The surface this binder covers on the bacterial UPF0225 protein A2512_02655 is built from strands, neighbouring helices and loops. It offers a cluster of aromatic side chains, along with acidic groups and histidines that can form polar contacts. The binder is a nanobody, whose three variable loops are called CDR1, CDR2 and CDR3.

Target sequence: MSKKEKVGLCPCGTGLKFAECCGPFLEGSQLAPTAEALMRSRYTAFAVQNVPYLLRSWHRRTRPADLDLDDQAGFVWHGIEVLETEGGGQGEQNGVVEFAANFSGHGQEHRLHERAQFVCEEGQWLYVDGKVNPGRVPVTSEKIGRNEPCPCGSGKKYKKCCQPG

Starting nanobody: QVQLVESGGGLVQAGGSLRLSCGASGTTDIFILMGWYRQASGKQRELVASILWDGSTNYADSVKGRFTISRDNAKNTVYLQMNSLKPEDTAVYYCKASLSLFNPQHDYWGQGTQVTVSS

Predicted complex (target, then binder):
């Protein structure tokens, strides 16, 4: 198998080839049919730095004038895991997607939970707003109690397994 | 409303040290990414150092080994320890903090603090 076949997988993490997943949305040949599909396509657009797609899929009320990704330039995006949706289905007008983004950056692996809001206007799903979900704080070593079970699933206490130092 | 205020700039001789601080107010949320940028007169703004919420760091090659970024999440503050300063480090230093990697609406900038390194 060539490197081109591995590179052809969609960055959003579905395991599908890019052309069979987010590619049609980024190319503009199809509109994302759900809030989740839009979120995956926007994640893919961040991973490949497709700024035009990010801007045109952004709601006009909240769209930035430009988008600078310099402080993320070294990140390697490993996909998203959709944790929960509220609305956002085909034919609906509002949606919320909560997801975990997995990436490598600053010499480490990270998992970040974000909650994103979407609206559908004139048949097009649009990104409105998003930030870290206040009810699900980003996972760090400082936020896991020393005596709590380790998140790796070993059955050991965090302090005796994955806690640094 | 979120506000970032830098402090600690000033005039220093080459080889000297300064410590910049940037305090945030107007939110209790944890900033996902904080960083320091600098802009020398007539130059484009450039990233100097950044730090993720878990403390992991990244540095521009020009400052690696001389500058150290750190953060105190309890105080909502990011620091830049600048050692072995050179005249080329002269610039206005800006703090940036972000609540989302995917939404620049939640990117915030300080007003800047001047650092001048004399030969």
């Amino acid at each position: 198998m060539s490197k081109k076949e591995k590179v052809g997988l969609c960055p959003c993490g579905t395991g599908l080839k890019f052309a069979e997943c987010c590619g049609p949305f980024l190319e503009g040949s199809q509109l994302a049919p759900t809030a989740e599909a839009l979120m995956r396509s926007r994640y893919t657009a961040f991973a490949v730095q497709n700024v035009p797609y990010l801007l045109r899929s952004w709601h006009r009320r909240t769209r930035p004038a430009d988008l600078d990704l310099d402080d993320q330039a070294g990140f390697v995006w490993h996909g998203i895991e959709v944790l929960e949706t509220e609305g956002g289905g085909q034919g609906e007008q509002n949606g919320v997607v909560e997801f975990a983004a997995n990436f490598s950056g600053h010499g480490q692996e990270h998992r970040l939970h974000e909650r994103a809001q979407f609206v559908c206007e004139e048949g097009q799903w649009l990104y409105v707003d998003g930030k870290v979900n206040p009810g699900r704080v980003p996972v760090t070593s400082e936020k896991i109690g020393r005596n709590e079970p380790c998140p790796c699933g070993s059955g050991k206490k965090y302090k005796k397994c994955c806690q640094p130092g | 409303q979120v506000q970032l205020v830098e402090s600690g700039g000033g005039l220093v001789q080459a080889g000297g040290s300064l410590r910049l601080s940037c305090g945030a107010s107007g939110t209790t949320d944890i900033f996902i990414l904080m960083g320091w940028y600098r802009q020398a007169s007539g130059k484009q703004r450039e990233l100097v150092a950044s730090i993720l919420w878990d403390g992991s760091t990244n540095y521009a090659d020009s400052v690696k080994g001389r500058f150290t970024i750190s953060r105190d999440n309890a105080k909502n503050t990011v620091y830049l320890q600048m050692n072995s300063l050179k005249p080329e480090d002269t610039a206005v230093y800006y703090c940036k903090a972000s609540l989302s990697l995917f939404n620049p609406q939640h990117d915030y900038w300080g007003q800047g603090t001047q650092v001048t390194v004399s030969s």

Every structure and binding outcome here is computed, and none is measured. Numbering runs sequentially along each chain and follows no antibody scheme.

At the start, CDR3 sets L101 and F102 among the target's aromatic rings. CDR2 lies against target H106, H110 and L112, while binder Y37 and K96 engage target D71. Each trial alters the baseline, meaning the best nanobody so far, and its substitutions are carried forward only if predicted binding improves.

Trial 1 makes L99->F/L101->S in CDR3. L99 only grazes target V132, whereas L101 nestles among target Q72, F75, W77, F103 and L112. With this pair, predicted affinity falls steeply. The variant cannot be placed reliably on the target, so there are no new contacts to read. A polar serine probably suits this largely hydrophobic pocket poorly, though F99 may share the blame.

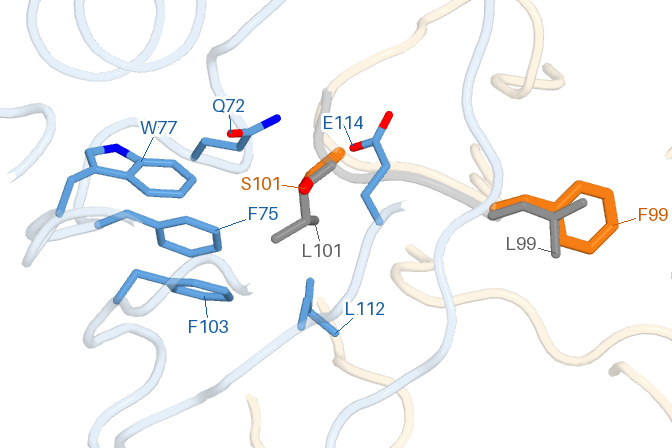
L101->S/L99->F near target F75, W77 and F103, with old side chains gray, new ones orange and target residues blue. Dashes in these pictures mark polar contacts in a single prediction; the discussion ignores those that don't recur across predictions.

Trial 2 tries S56->P/K96->Y. In CDR2, S56 touches target Q108 and hydrogen-bonds through its backbone to target H106; in CDR3, K96 forms a salt bridge with target D71. Against the baseline, predicted binding is about a tie. P56 rests on target Q108 and H110, and Y96 hydrogen-bonds to target D71, so the new contacts may roughly repay the old.

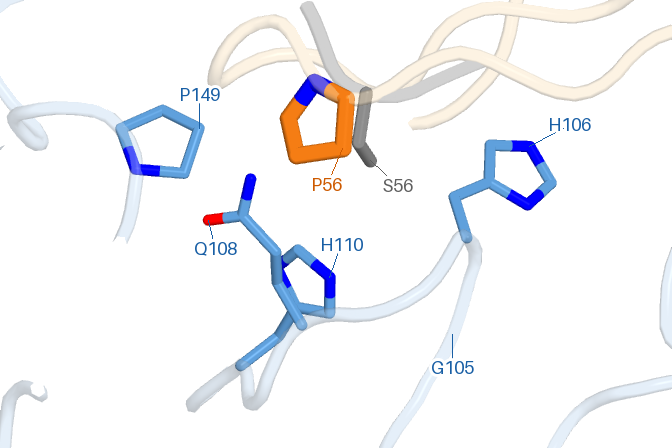
S56->P beside target H106, Q108 and H110.

Trial 3 introduces S100->G/L101->A in CDR3. S100 hydrogen-bonds to target E114, and L101 fills the aromatic pocket. This sequence is predicted to bind more tightly and becomes the baseline. The pose shifts: A101 keeps only a backbone hydrogen bond to target Q72, while binder I32 and W53 reach target P134. Glycine's flexibility may let the loop settle better, but the two effects are not separated here.

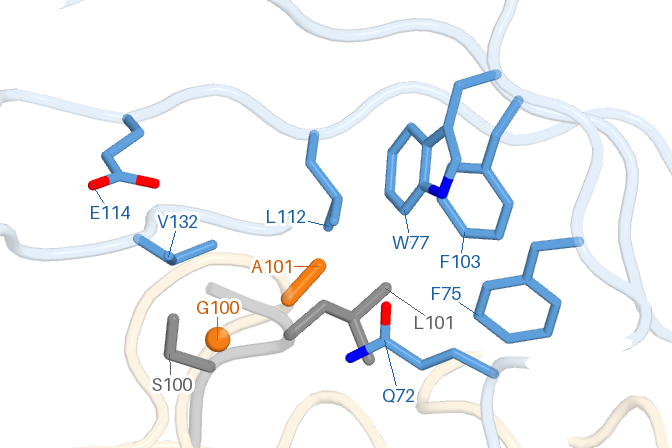
L101->A/S100->G with target Q72, W77, E114 and V132.

Trial 4 makes S50->A/N58->L in CDR2, where S50 hydrogen-bonds to target H106 and N58 leans on it. With these substitutions, modelled affinity drops sharply. L58 still meets the histidine, but A50 has no hydroxyl to bond with it. This suggests that the histidine prefers polar neighbours, without showing which position matters more.

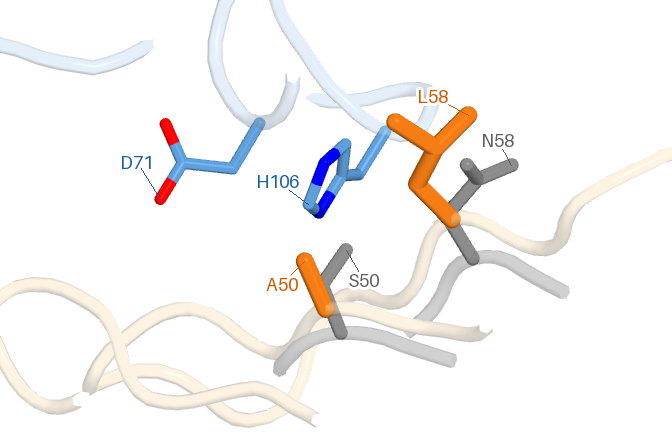
N58->L/S50->A with target D71 and H106.

Trial 5 tests A101->V/P104->E. Binder A101 has its backbone bond to target Q72, and P104 sits against target F46, W58 and L67. The computed comparison with the baseline comes out about even. In a shifted pose, V101 reaches target F75 and F103, while E104 hydrogen-bonds to target Y127 and G130 but approaches target E114. Repulsion between the two acids may cancel the gains.

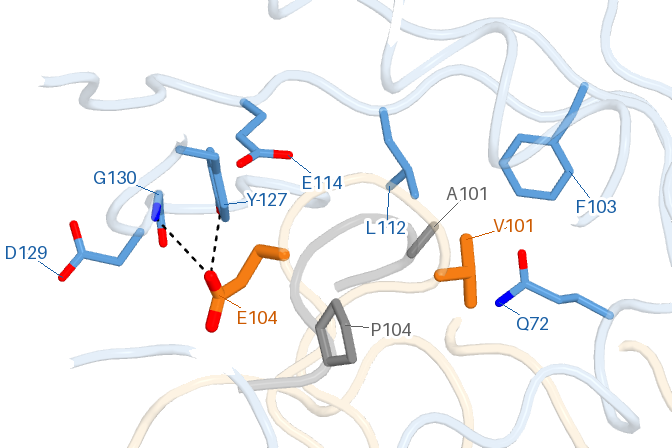
P104->E/A101->V near target Q72, E114 and Y127, with the old binder laid onto the new pose.

Trial 6 makes W53->F/T57->L in CDR2. W53 spreads across target F103, H110, L112, P134 and V137, while T57 merely brushes target H106. This sequence is predicted to bind far more loosely. F53 contacts only target P138, and L57 stays peripheral. The likeliest cause is that a single ring cannot span the surface that tryptophan covers.

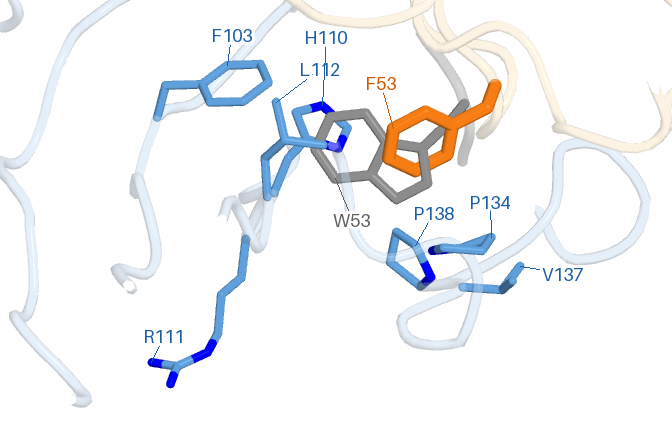
W53->F with target F103, H110, L112 and P138.

Trial 7 is N103->T, at a CDR3 residue that hydrogen-bonds to target E114 and Y127. With it, predicted affinity stays about where it was. T103 lies against target G130, and the backbone of binder residues 101 and 102 now bonds to target E114, which plausibly compensates for the asparagine.

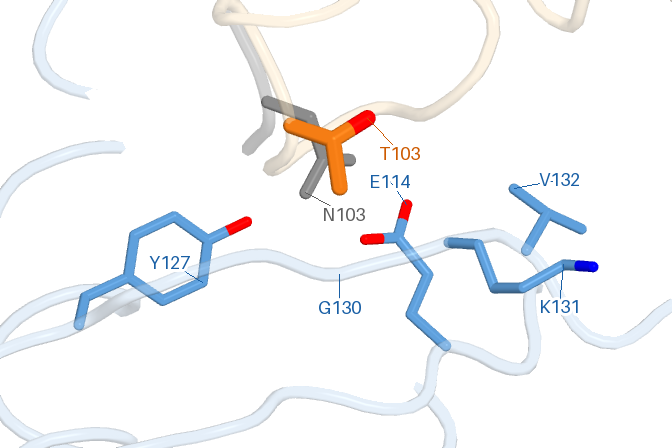
N103->T among target E114, Y127 and G130.

Trial 8 combines W53->M/K96->D, changing the tryptophan over target F103, H110 and L112 and the lysine paired with target D71. In predicted binding, the advantage goes heavily to the baseline. The pose moves, M53 scarcely reaches the target, and D96 puts a negative charge beside target D71. Lost packing and charge repulsion probably both contribute.

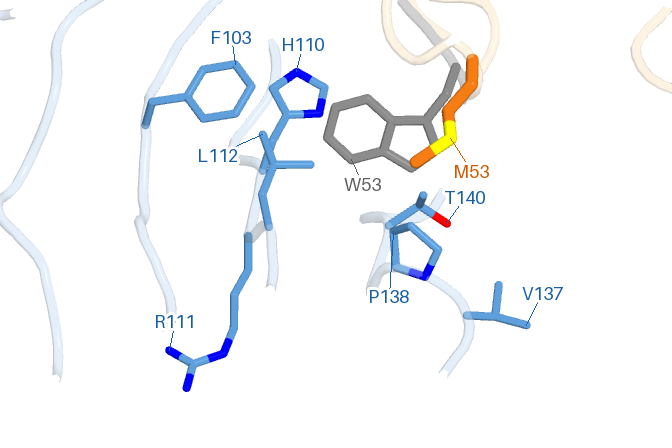
W53->M with target F103, H110 and L112.

Trial 9 tries L52->D/S56->T in CDR2. L52 lies against target F75, H106 and H110, and S56 meets target H106 and Q108. The variant is expected to bind much more weakly. The binder shifts, leaving D52 almost out of contact and T56 against target G105 and H106. Burying a carboxylate where leucine sat would mean stripping away its water, a cost that may explain the move.

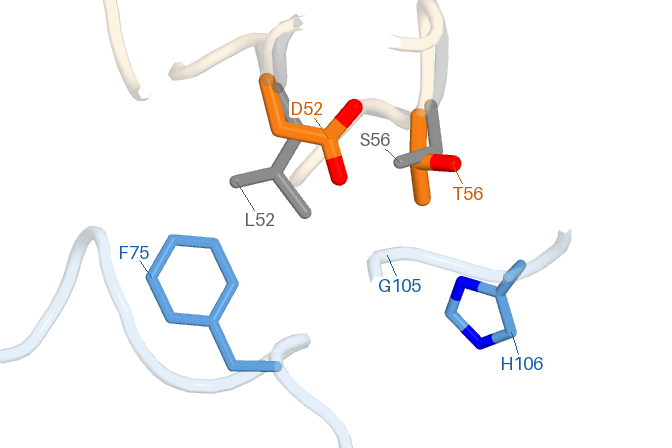
S56->T/L52->D near target F75, G105 and H106, with the old binder laid onto the new pose.

Trial 10 makes I32->L/F102->V. I32 in CDR1 touches target L112, V132 and P134; F102 in CDR3 sits among target Y43, F46, W77, F99 and A101. With the pair, computed affinity falls a long way. The pose shifts, and L32 keeps the same partners while V102 loses target F46. Valine seems too small for this aromatic pocket, although an effect of L32 cannot be excluded.

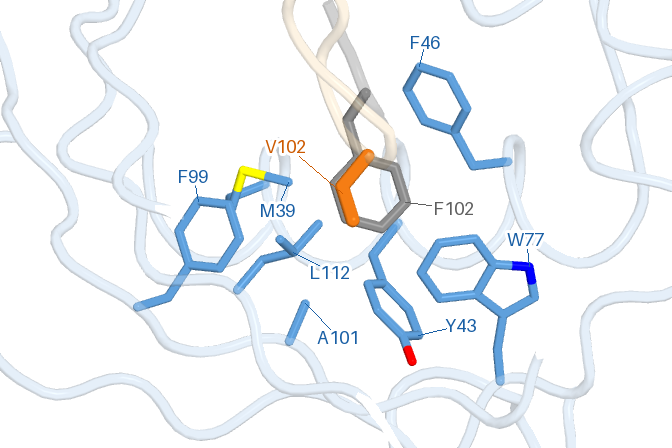
F102->V among target Y43, F46, W77 and F99.

Trial 11 introduces G55->D/A101->L. G55 in CDR2 skims target S141, and binder A101 offers its backbone to target Q72. Here the predicted advantage goes to the variant, which becomes the baseline. D55 finds no steady partner, while the restored L101 again meets target Q72, F75, W77, F103 and L112. Refilling that pocket, now with G100 alongside, is the likelier explanation, though D55 could act indirectly.

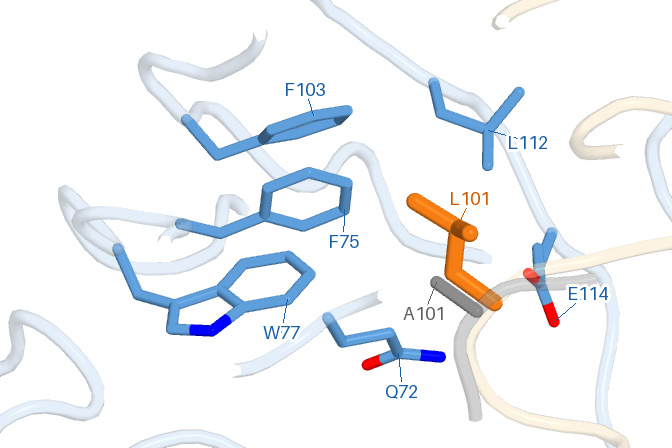
A101->L among target F75, W77, F103 and L112.

Trial 12 tests F102->V/P104->L. F102 occupies its aromatic pocket and bonds through its backbone to target Y127, while P104 touches target F46, W58 and L67. This sequence is predicted to bind more loosely. V102 retains only target Y43, W77 and F99, and L104 touches only target F46. The leucine apparently cannot make up for the missing ring.

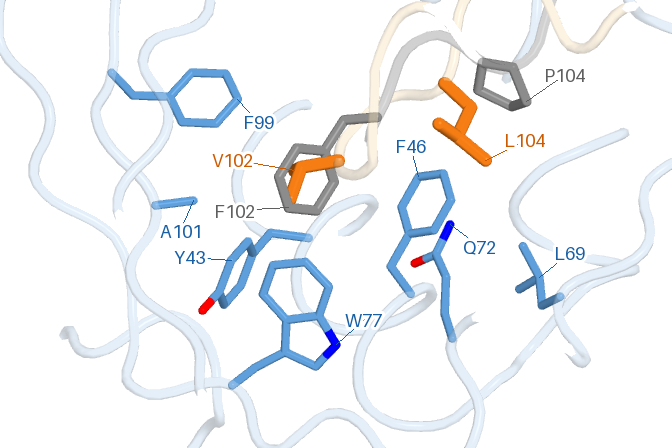
F102->V/P104->L with target Y43, F46, W77 and F99.

Trial 13 makes L101->N alone, at the leucine surrounded by target F75, W77, F103 and L112. With it, modelled affinity plunges. N101 makes only glancing contact, and the adjacent binder F102 loses target Y43. Asparagine is close to leucine in size, and the smaller alanine was tolerated earlier, so polarity is the probable problem. An amide needs hydrogen-bond partners that a hydrophobic pocket rarely supplies.

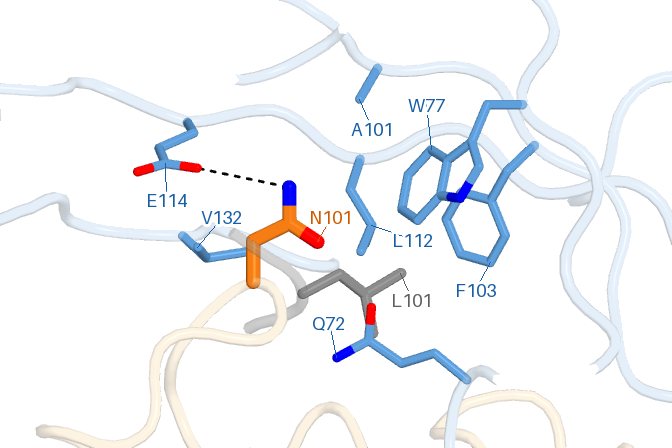
L101->N with target W77, F103, L112 and V132.

Trial 14 tries L101->I/F102->D, changing both residues that sit in the aromatic cluster around target W77. The prediction favors the baseline by a wide margin. I101 keeps target W77 and L112 but loses target F75 and F103. D102 touches target F46 and lies near the like-charged target E114. An acid in a hydrophobic pocket, next to another acid, is probably the larger penalty.

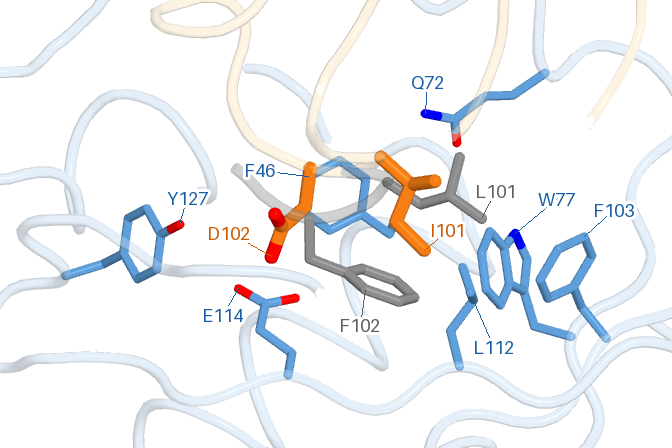
L101->I/F102->D with target F46, W77, L112 and E114.

Trial 15 is P104->G, replacing the CDR3 proline that rests on target F46, W58 and L67. This sequence is predicted to bind more tightly and becomes the baseline. G104 itself makes little contact, but binder Q105 gains hydrogen bonds to target W58 and the backbone of target V128. Removing proline's constraint probably lets the loop position its neighbour better.

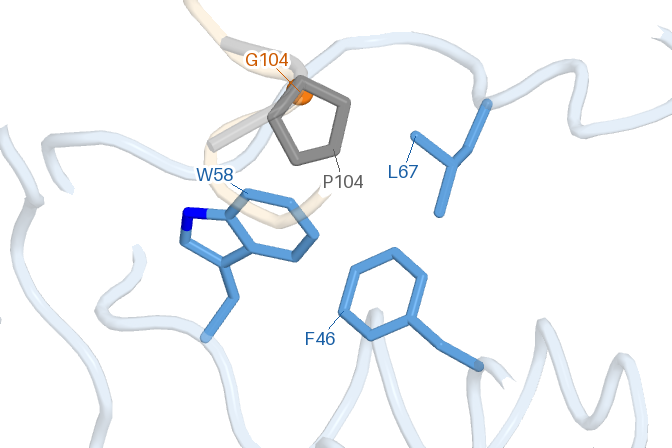
P104->G beside target F46, W58 and L67.

Trial 16 makes N103->S/G104->S. N103 hydrogen-bonds to the backbone of target G130, and G104 lies lightly against target W58, P64 and L67. With two serines, predicted affinity falls. S103 makes only faint contacts, while S104 gains a backbone bond to target Y127. That gain may not cover the loss of asparagine's hydrogen bond or glycine's freedom.

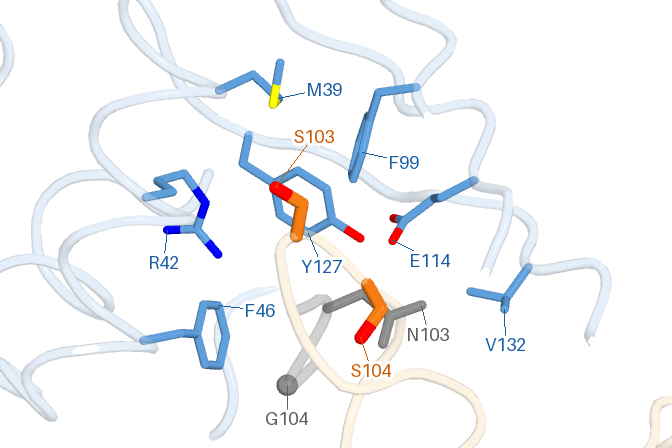
N103->S/G104->S near target F46, E114 and Y127, with the old binder laid onto the new pose.

Trial 17 tests S56->H/T57->L in CDR2. S56 contacts target H106 and Q108, and T57 hardly reaches that histidine. In computed binding, the baseline has the advantage. H56 engages target G105, H106 and H110 while L57 stays marginal, but binder S50, L52 and N58 all lose their hold on target H106. The bulkier pair may disturb a shared arrangement worth more than the added contacts.

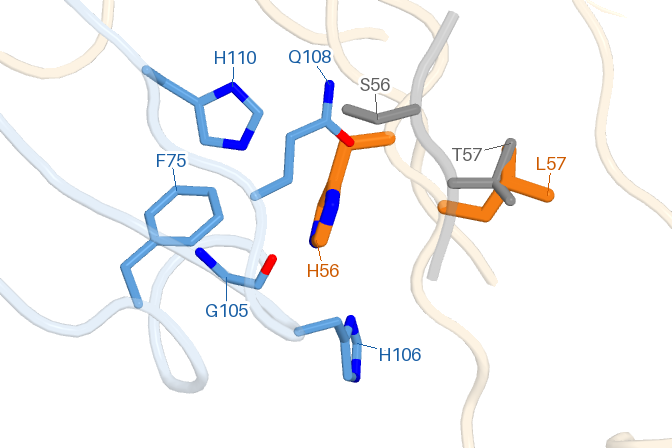
S56->H/T57->L with target G105, H106, Q108 and H110.

Trial 18 makes L101->I/Q105->S. L101 fills its pocket, and Q105 hydrogen-bonds to target W58, V128 and D129. This sequence is expected to bind more loosely. I101 keeps most of leucine's partners but misses target F75, and S105 loses the glutamine's hydrogen bonds. Isoleucine's different branching and serine's shorter reach could each account for the decline.

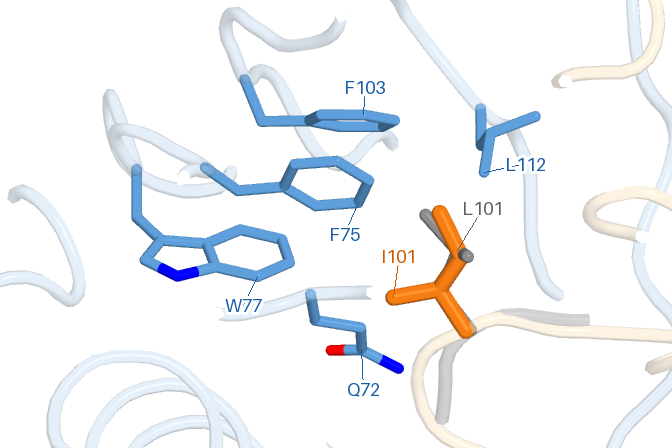
L101->I among target Q72, F75, W77, F103 and L112.

The best design is the baseline set in trial 15. It differs from the start by G55->D/S100->G/P104->G, position 101 having returned to leucine. It is predicted to bind far better than the starting nanobody, and its interface is modelled with confidence.

Final nanobody: QVQLVESGGGLVQAGGSLRLSCGASGTTDIFILMGWYRQASGKQRELVASILWDDSTNYADSVKGRFTISRDNAKNTVYLQMNSLKPEDTAVYYCKASLGLFNGQHDYWGQGTQVTVSS

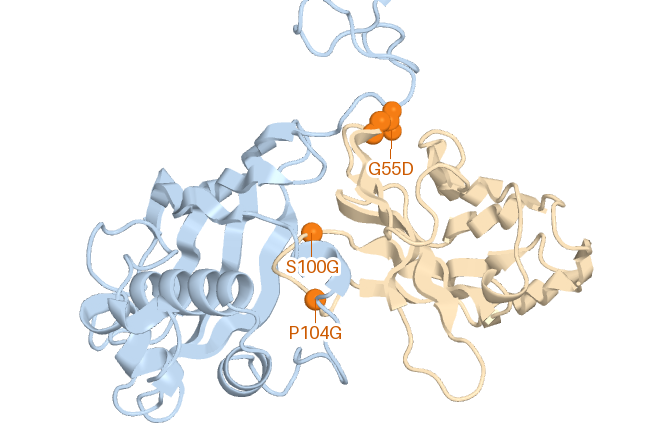
The whole final complex, with the target pale blue, the binder pale orange and side chains that differ from the start as orange spheres.

Against this target, the predictions favor a binder that fills the aromatic cluster from CDR3, with a nonpolar residue at 101, preferably leucine, and phenylalanine at 102. They favor glycine at 104 and, less directly, at 100, probably because a pliable loop seats these anchors and lets Q105 form its hydrogen bonds. In CDR2 they favor a broad tryptophan at 53, a hydrophobic leucine at 52, and polar S50 and N58 beside a compact residue at 56, all around target H106 and H110. Binder position 96 seems to need a partner for target D71, such as lysine or tyrosine. Position 103 tolerates threonine, and the value of D55 is unresolved.

Many of these preferences rest on paired substitutions and remain inferences. The predictions argue for avoiding polar or charged side chains at binder positions 52, 101 and 102, smaller replacements for the rings at 53 and 102, and acids facing target D71 or E114.